# Reshaping a minibinder for a Chloroflexota cytoskeletal protein

The target is a polymer-forming cytoskeletal protein from Chloroflexota. Its site consists of β-strands, whose edges offer backbone hydrogen bonds, and an acidic connecting loop.

Target sequence: MFTRNVRPEPDAIEVVIGPRARFSGQLQCEASIRIDGVVDQGHIETPSNVIITETATVQCDIKARVVSIRGKFKGVIQAERVELLDGSQVAGVLNVNSFYMDETVVMRAAVNIRADASAEIKPPSPPANPNIPVVQEGKSTQTPTEPP

Starting minibinder, 71 residues: GRTRLLGIDERRLASLWLERIRRDGTAYLIIRHGDRRFEIPLDDVEPDEVEVTVERDVEPGERRQIFRLAN

Backbone model:
């Protein structure tokens, strides 16, 4: 399940740190948070989304469901997904179940792909299924046989 | 753990998607790099987390992406 198209009420933005604002400290809310300005230090936590826009410079820890970044970020993120969008610059550690970045993103980060703790990892034991992944560390620059 | 490069064409700038899935009892790291897809089984990697170090410097005249898998 690659797409999360479901966005009910948790998309509401409850906090905005505006482009001329500077925040330092702990911020917790239940809805989404948009950051257009500066976060120097602290922790930001929501069960919803954090949106770091292109005017933002953020250095802090974040815990959220989805973190979307168009600005500058440095720190540690725990989330279900991080999306690094065009123009962003990111460093640090990203602890996520899935990760996306656009082709123009500049980053230097460890991306820890976790079995999300809230996803409780132990499905019923399915049968073994042979599949044919073609690449493990070998060369796979040969022509791919099937486009996605 | 150990660090290894994943053999992805480092000079190609493209979008990147990383995801860990489990299918039929086997864990995989899924990597989509542009229009290419790689599925890496994690049977040999102990599971709590799979670290992929991503470094992308976009400089004029030289573009590269570095992906390192560590466990």
């Amino acid at each position: 399940m690659f797409t999360r198209n479901v966005r009910p009420e948790p998309d509401a933005i409850e906090v905005v740190i505006g482009p001329r604002a500077r925040f330092s400290g702990q911020l917790q809310c239940e809805a989404s948070i948009r950051i257009d300005g500066v976060v120097d230090q602290g922790h930001i936590e929501t069960p919803s989304n954090v949106i770091i826009t292109e005017t933002a410079t953020v250095q802090c820890d974040i815990k959220a469901r989805v973190v979307s970044i168009r600005g500058k970020f440095k720190g540690v993120i725990q989330a279900e997904r991080v999306e690094l969008l065009d123009g962003s610059q990111v460093a640090g550690v990203l602890n996520v179940n899935s990760f996306y970045m656009d082709e123009t993103v500049v980053m230097r980060a460890a991306v820890n792909i976790r079995a999300d703790a809230s996803a409780e990892i132990k499905p019923p034991s399915p049968p073994a299924n042979p599949n044919i992944p073609v690449v493990q560390e070998g060369k796979s620059t040969q022509t791919p046989t099937e486009p996605p | 753990g150990r660090t290894r490069l994943l053999g992805i064409d480092e000079r190609r700038l493209a979008s990147l998607w990383l995801e860990r899935i489990r299918r039929d009892g086997t864990a995989y790291l899924i990597i989509r790099h542009g229009d290419r897809r790689f599925e890496i089984p994690l049977d040999d990697v102990e599971p709590d987390e799979v670290e992929v170090t991503v470094e992308r410097d976009v400089e004029p005249g030289e573009r590269r992406q570095i992906f390192r898998l560590a466990n």

The binder's strand 2 pairs with target F99 and M101, while its strand 5 runs along target M107 to I113. Each round makes changes to the incumbent, the best binder so far. All structures and effects on binding here are computed, not measured.

## Round 1: R4E/L5V

If R4E/L5V is applied to the binder, predicted binding stays about flat. Neither strand 1 position has a lasting contact with the target before or after, which may explain why a charge reversal is tolerated. The binder shifts and its L16 leaves target F99. The starting design remains the incumbent.

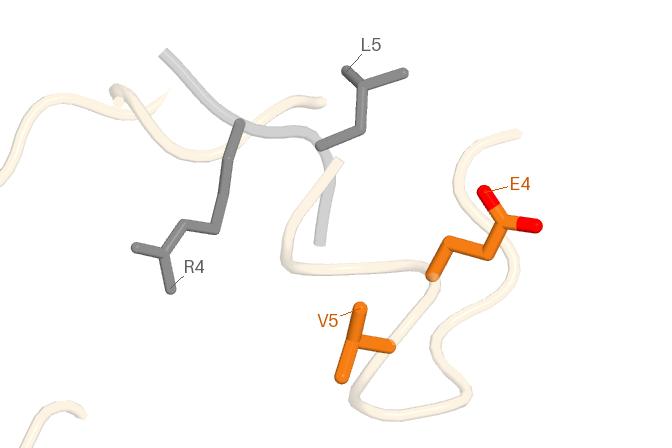
R4E/L5V, with the old binder overlaid on the new pose, old side chains gray and new ones orange; target residues, blue in close-ups, are too distant to appear. Here and below, any dashes link polar atoms that lie close in one sampled model; the description keeps to bonds found in a majority of the models.

## Round 2: L13P/H33N

The L13P/H33N variant, set against the incumbent, is predicted to be a roughly equivalent binder. Binder loop position 13 grazes target E103 as either leucine or proline, and position 33 in strand 3 stays off the interface. Binder E19, L29 and E55 lose their respective contacts with target S98, I113 and R108, suggesting these are dispensable here. The changes are not kept.

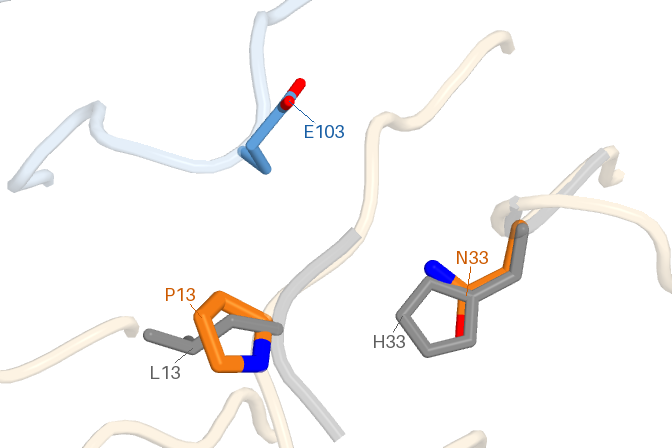
L13P/H33N with target E103, the old binder overlaid on the new pose.

## Round 3: S15P/L18M

Consider S15P/L18M, which improves modelled binding. In the binder loop, P15 retains serine's contact with target Y100 and adds target E103 as the pose adjusts. On strand 2, M18 preserves leucine's backbone hydrogen bond to target F99 and its packing against target F99, V111 and I113.

Proline may stiffen the approach to the strand, and flexible methionine may fit the hydrophobic patch better, but their contributions cannot be separated. Both pass into the new incumbent.

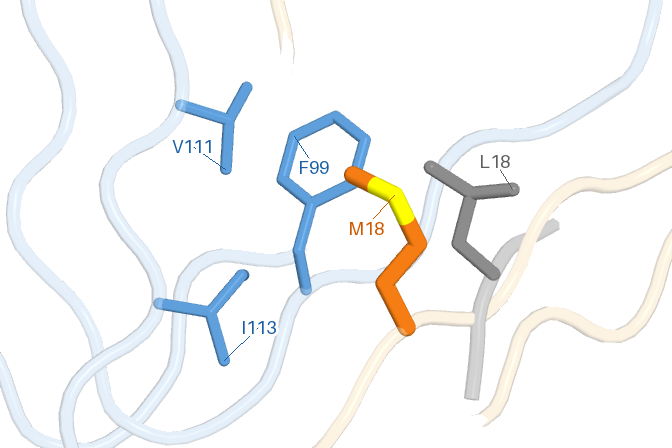
L18M beside target F99, V111 and I113.

## Round 4: V50R/F67Y

In the V50R/F67Y variant, the computed bond with the target is weaker than in the incumbent. Binder V50 in strand 5 makes a backbone hydrogen bond to target I113, which R50 only brushes. On strand 6, Y67 loses phenylalanine's faint contact with target M101.

The binder moves, and its E49 and E51 also lose packing. Valine favors β-strands, so replacing it may loosen this end of the pairing. The incumbent stays.

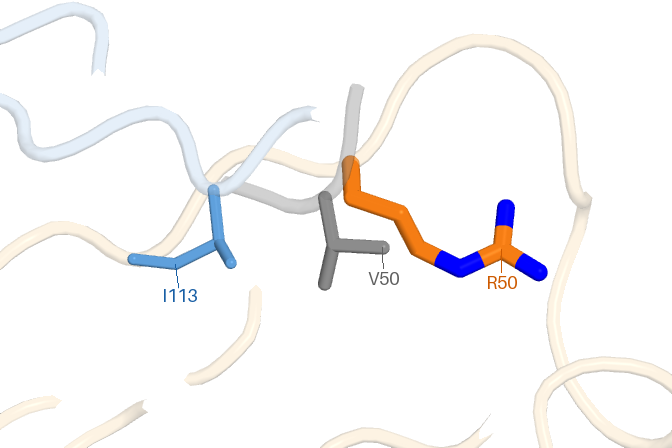
V50R with target I113, the old binder superposed on the new pose.

## Round 5: E10D/W17I

The prediction for E10D/W17I against this target: strongly unfavorable. In the incumbent, W17 on strand 2 lies against target R81, S98 and Y100, while loop residue E10 has no stable partner. The variant cannot be placed reliably, so its contacts are unknown. Isoleucine may be unable to replace tryptophan's broad aromatic face, though E10D could contribute. Both are dropped.

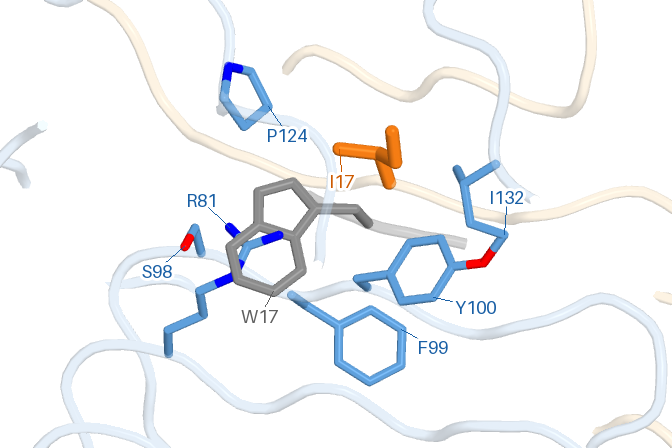
W17I among target residues including R81, S98, F99 and Y100.

## Round 6: T3V/L5E/R56Q

With T3V/L5E/R56Q, the modelled association seems to deteriorate. Binder positions 3 and 5 in strand 1 remain off the interface. Binder R56 in strand 5, however, rests against target M101 and E103 and hydrogen-bonds to the target backbone at D102, E103 and M107.

In the shifted pose, Q56 merely skims target V106, and binder D57 loses its salt bridge to target R108. Arginine's reach and positive charge plausibly suit the acidic loop better. Nothing carries forward.

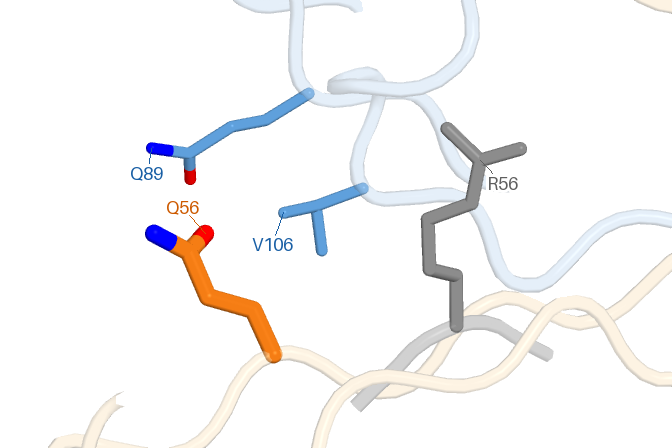
R56Q with target Q89 and V106, the old binder overlaid on the new pose.

## Round 7: L29A/F38W/Q65F

If L29A/F38W/Q65F is applied, binding is expected to fall sharply. Beforehand, binder L29 in strand 3 sits against target I113, binder F38 in strand 4 grazes target V135, and binder Q65 in strand 6 has no regular contact. No dependable pose emerges afterward. Shrinking one hydrophobic side chain while enlarging another might disturb the binder's own packing. The incumbent stands.

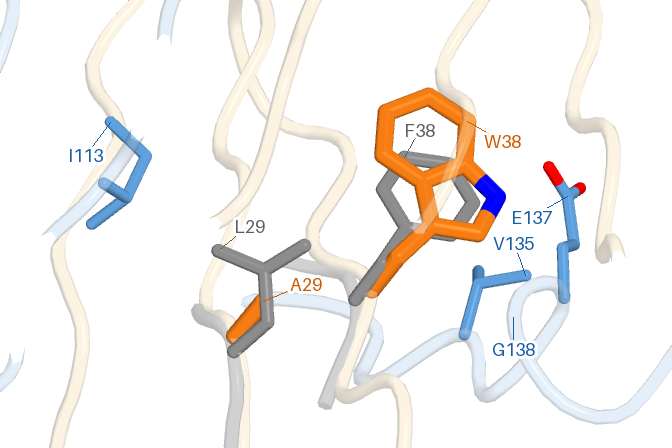
F38W and L29A with target I113, V135, E137 and G138, the variant placed on the earlier design's pose.

## Round 8: I30V/R36E

The I30V/R36E variant, set against the incumbent, is a stronger predicted binder. Binder position 30 in strand 3 has no persistent target contact in either form, and E36 in strand 4 gives up arginine's slight touch on target V135.

The pose shifts, costing binder E49 its contact with target R114, binder V54 its contact with target M101, and binder E55 its salt bridge to target R108. These losses do not explain the gain. The variant becomes the incumbent.

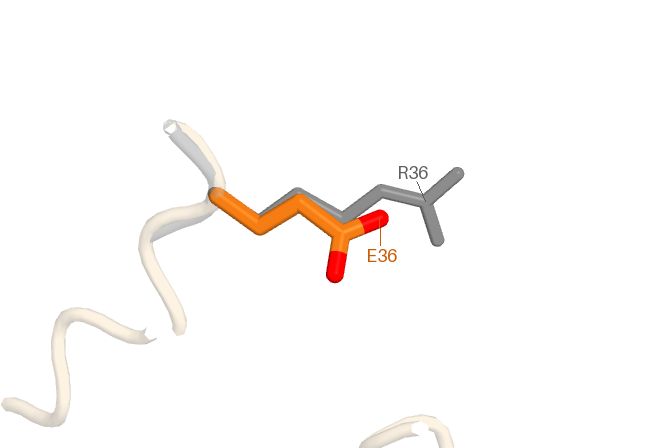
R36E, the old binder overlaid on the new pose, with no target residue near enough to draw.

## Round 9: D9V/E49D/E51A

Consider D9V/E49D/E51A, which greatly worsens computed binding. Binder loop position 9 stays clear of the target. Binder E49, just before strand 5, and E51, within it, both lie against target N112, with E51 also covering target A110. Their shorter replacements only graze target R114 and I113, respectively.

As the binder moves, its R20 loses packing and a hydrogen bond with target I113, although its R56 gains a bond to the target V105 backbone. Side-chain reach may matter near target N112. The changes are discarded.

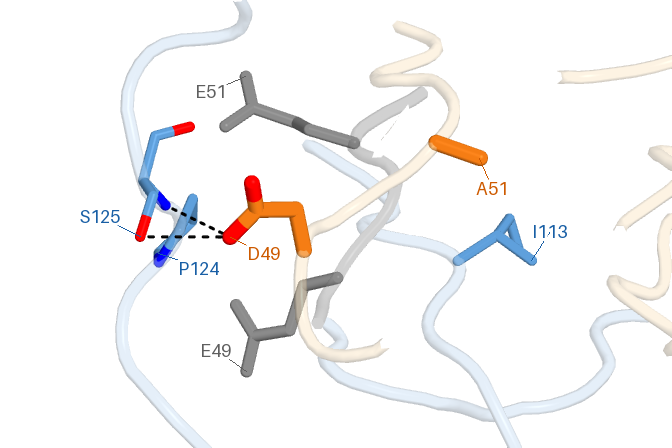
E49D/E51A with target I113, P124 and S125, the old binder superposed on the new pose.

## Round 10: E10Y/F38N

In the E10Y/F38N variant, predicted binding is far weaker than in the incumbent. The pose changes, binder position 10 still lacks a target partner, and N38 loses phenylalanine's marginal contact with target N131. So small a loss hardly explains the result; a polar residue at 38 might instead weaken the binder's fold. Neither change is kept.

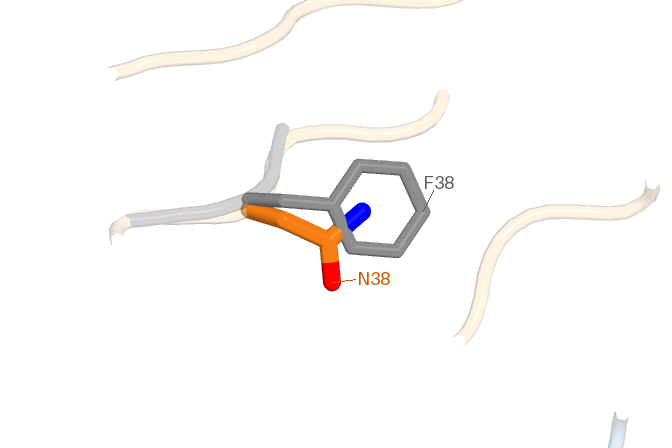
F38N, the old binder overlaid on the new pose, with no target residue in drawing range.

## Round 11: L6R/E39P/D48F

The computed verdict on L6R/E39P/D48F: strongly unfavorable. Binder loop residue L6 meets target Q136, a contact R6 lacks. In another binder loop, F48 replaces aspartate's light contacts around target I113 to A115 with a backbone hydrogen bond to A115.

The shifted binder gains packing through L29 and V54, but its R20 loses the hydrogen bond to target I113 and its E49 leaves target N112. Binder position 39 engages the target in neither form, yet proline lacks a backbone NH and could disrupt strand 4. The incumbent is retained.

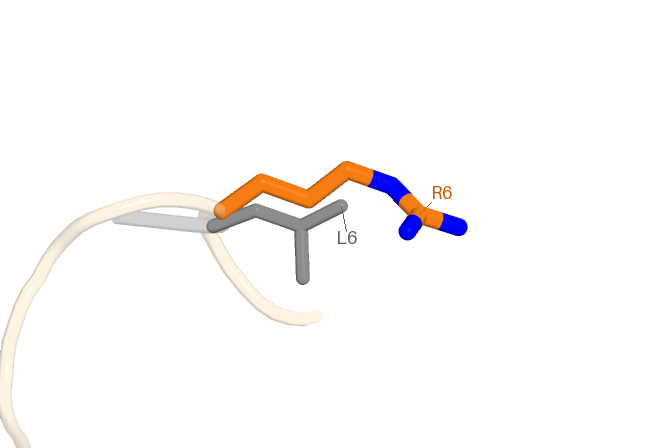
L6R, the old binder superposed on the new pose, with no target residue close enough to show.

## Round 12: M18E/F38I

With M18E/F38I, the predicted association seems to deteriorate severely. The incumbent's M18 nestles against target F99, V111 and I113, while its F38 only brushes target N131. The variant has no trustworthy placement. Burying glutamate's charge in a patch that accepts leucine and methionine is a likely cost, though F38I may add to it. Both are set aside.

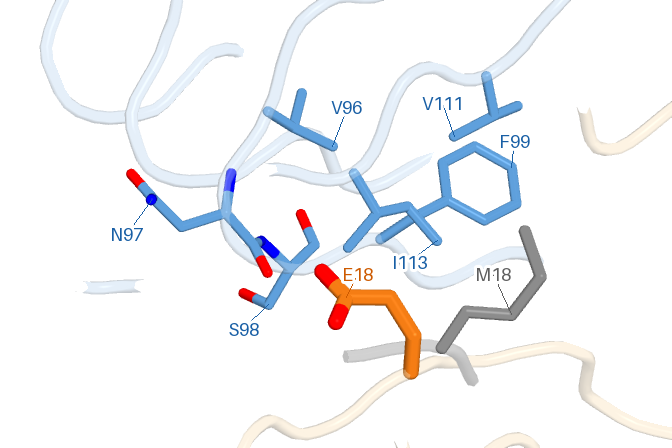
M18E near target residues including F99, V111 and I113, the variant placed on the earlier design's pose.

## Round 13: R2W/E10Y

If R2W/E10Y is applied, modelled binding goes down. Neither binder position, in strand 1 or the loop, holds a target contact before or after. The pose shifts and binder E49 regains target R114, so the contacts leave the decline unexplained. The incumbent is unchanged.

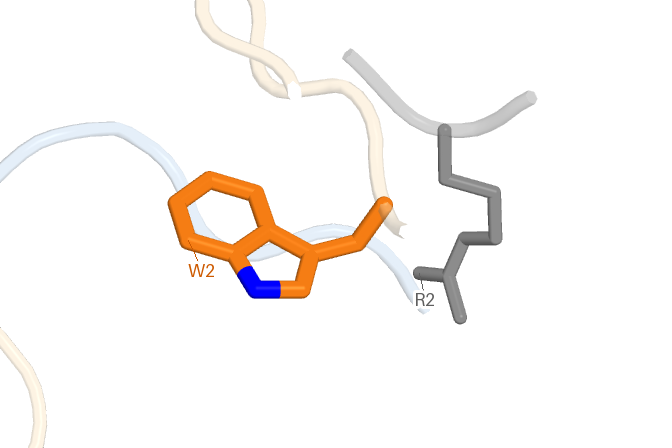
R2W, the old binder overlaid on the new pose, with the target too distant to draw.

## Round 14: A14R/E51R/V58N

The A14R/E51R/V58N variant, set against the incumbent, is predicted to bind far more strongly. In the adjusted pose, binder R51 keeps glutamate's packing against target A110 and N112 and adds a hydrogen bond to N112. Binder loop residue N58 trades valine's contact with target V106 for packing against target T104 and a hydrogen bond to its backbone. Binder R14, also in a loop, grazes target M101 and E103, where alanine grazed only E103.

The new hydrogen bonds are a plausible cause, perhaps helped by positive charge near the acidic loop, but no change is tested alone. All three join the incumbent.

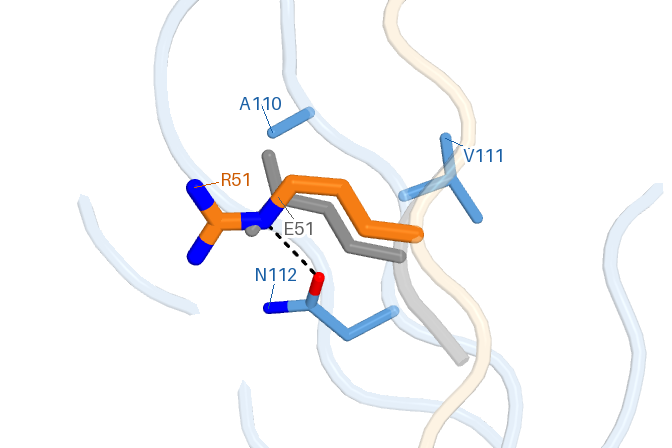
E51R beside target A110, V111 and N112.

## Round 15: E49S/R64Y

Consider E49S/R64Y, which is expected to worsen binding greatly. Binder S49 keeps glutamate's contact with target N112 and adds target R114. On strand 6, Y64 lightly touches target R108, removing arginine's close approach to that like charge. With the pose altered, binder E55 regains its salt bridge to R108, while binder F67 loses packing against target M101.

Most of this looks helpful, so the contacts give no clear explanation. The changes are not adopted.

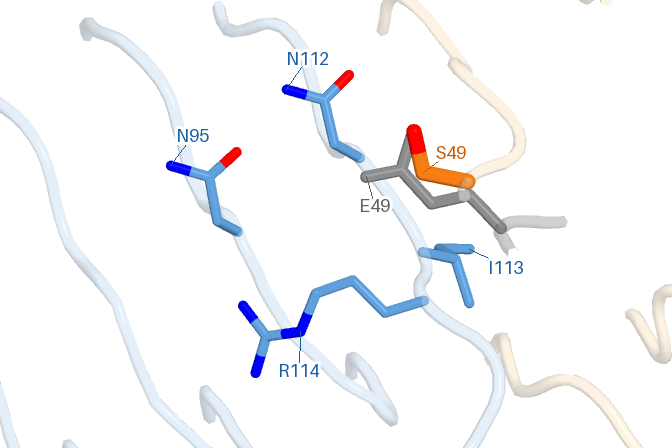
E49S with target N95, N112, I113 and R114.

## Round 16: E10L/E49S

In the E10L/E49S variant, the modelled bond with the target is much weaker than in the incumbent. Binder E49 starts against target N112 and binder E10 has no steady partner; the variant yields no reliable complex. E49S recurs from round 15, which casts suspicion on it without isolating it. The incumbent stays.

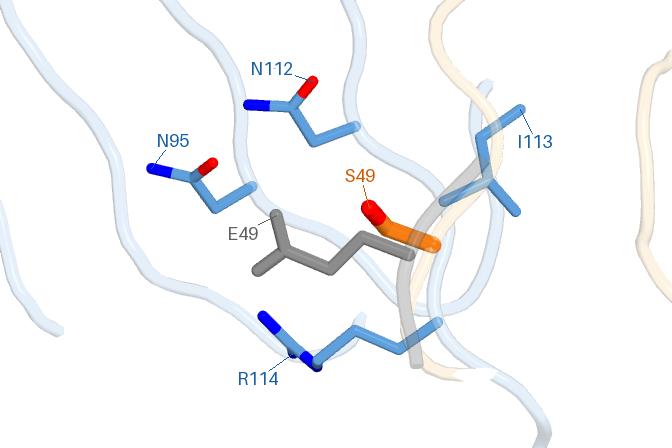
E49S with target N95, N112, I113 and R114, the variant placed on the earlier design's pose.

## Round 17: E10L/W17F/R56Q

The prediction for E10L/W17F/R56Q: strongly unfavorable. Binder position 10 remains off the interface, and F17 keeps tryptophan's contact with target Y100 while adding target S98. Binder Q56 retains target M101 and the hydrogen bonds to target E103 and M107. It swaps arginine's bond to the target D102 backbone for one to V105, and no longer packs against target E103 or V105.

The shifted binder gains contacts through E49, V54 and E55, but its L16 leaves target F99 and its F67 leaves target M101. A poorer fit to the acidic loop would agree with round 6, though the other changes may share the blame. None is kept.

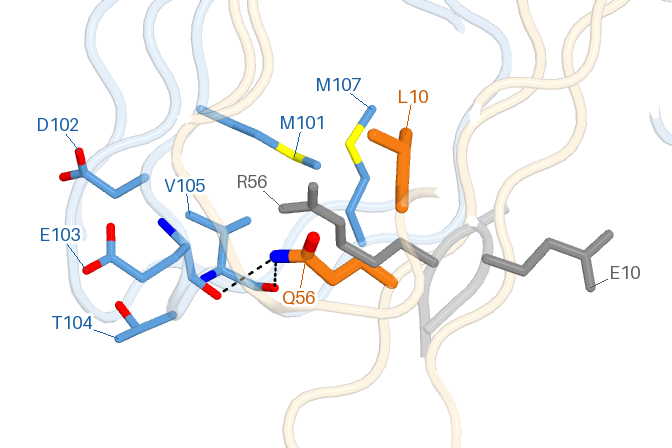
R56Q and E10L with target M101 to V105 and M107, the old binder overlaid on the new pose.

## The resulting design

The best design comes from round 14. It carries A14R/S15P/L18M/I30V/R36E/E51R/V58N, has a confidently modelled interface, and is predicted to bind far better than the start.

Final sequence: GRTRLLGIDERRLRPLWMERIRRDGTAYLVIRHGDERFEIPLDDVEPDEVRVTVERDNEPGERRQIFRLAN

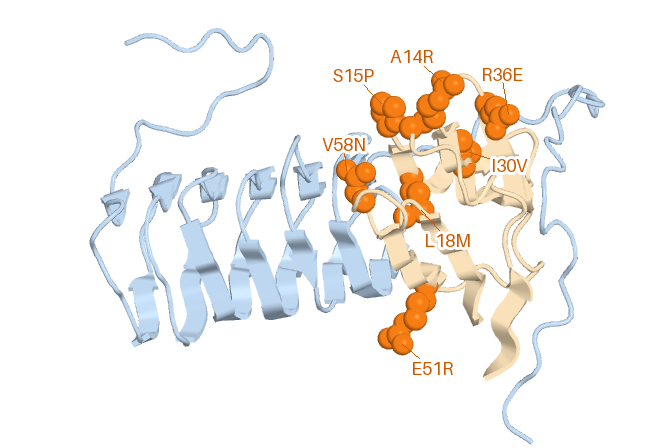
The whole final complex, target pale blue and binder pale orange, with side chains that differ from the start as orange spheres.

## What this target wants

The predictions favor backbone pairing through binder L16 and M18 on strand 2 and V50, V52, V54 and R56 on strand 5. They favor a hydrophobic side chain at binder position 18 for target F99, V111 and I113, with binder P15 and W17 against target Y100. Around this core they prefer hydrogen-bond donors: binder R56 and N58 at the acidic loop, and binder R51 at target N112. Binder D57 supplies a countercharge to target R108.

They disfavor variants that put charge at binder position 18 or 50, shorten W17, E49 or R56, or place proline in strand 4. Every variant replacing binder E10 or F38 also fares worse, despite little or no target contact there. Because the changes come in groups, each single-residue preference remains an inference.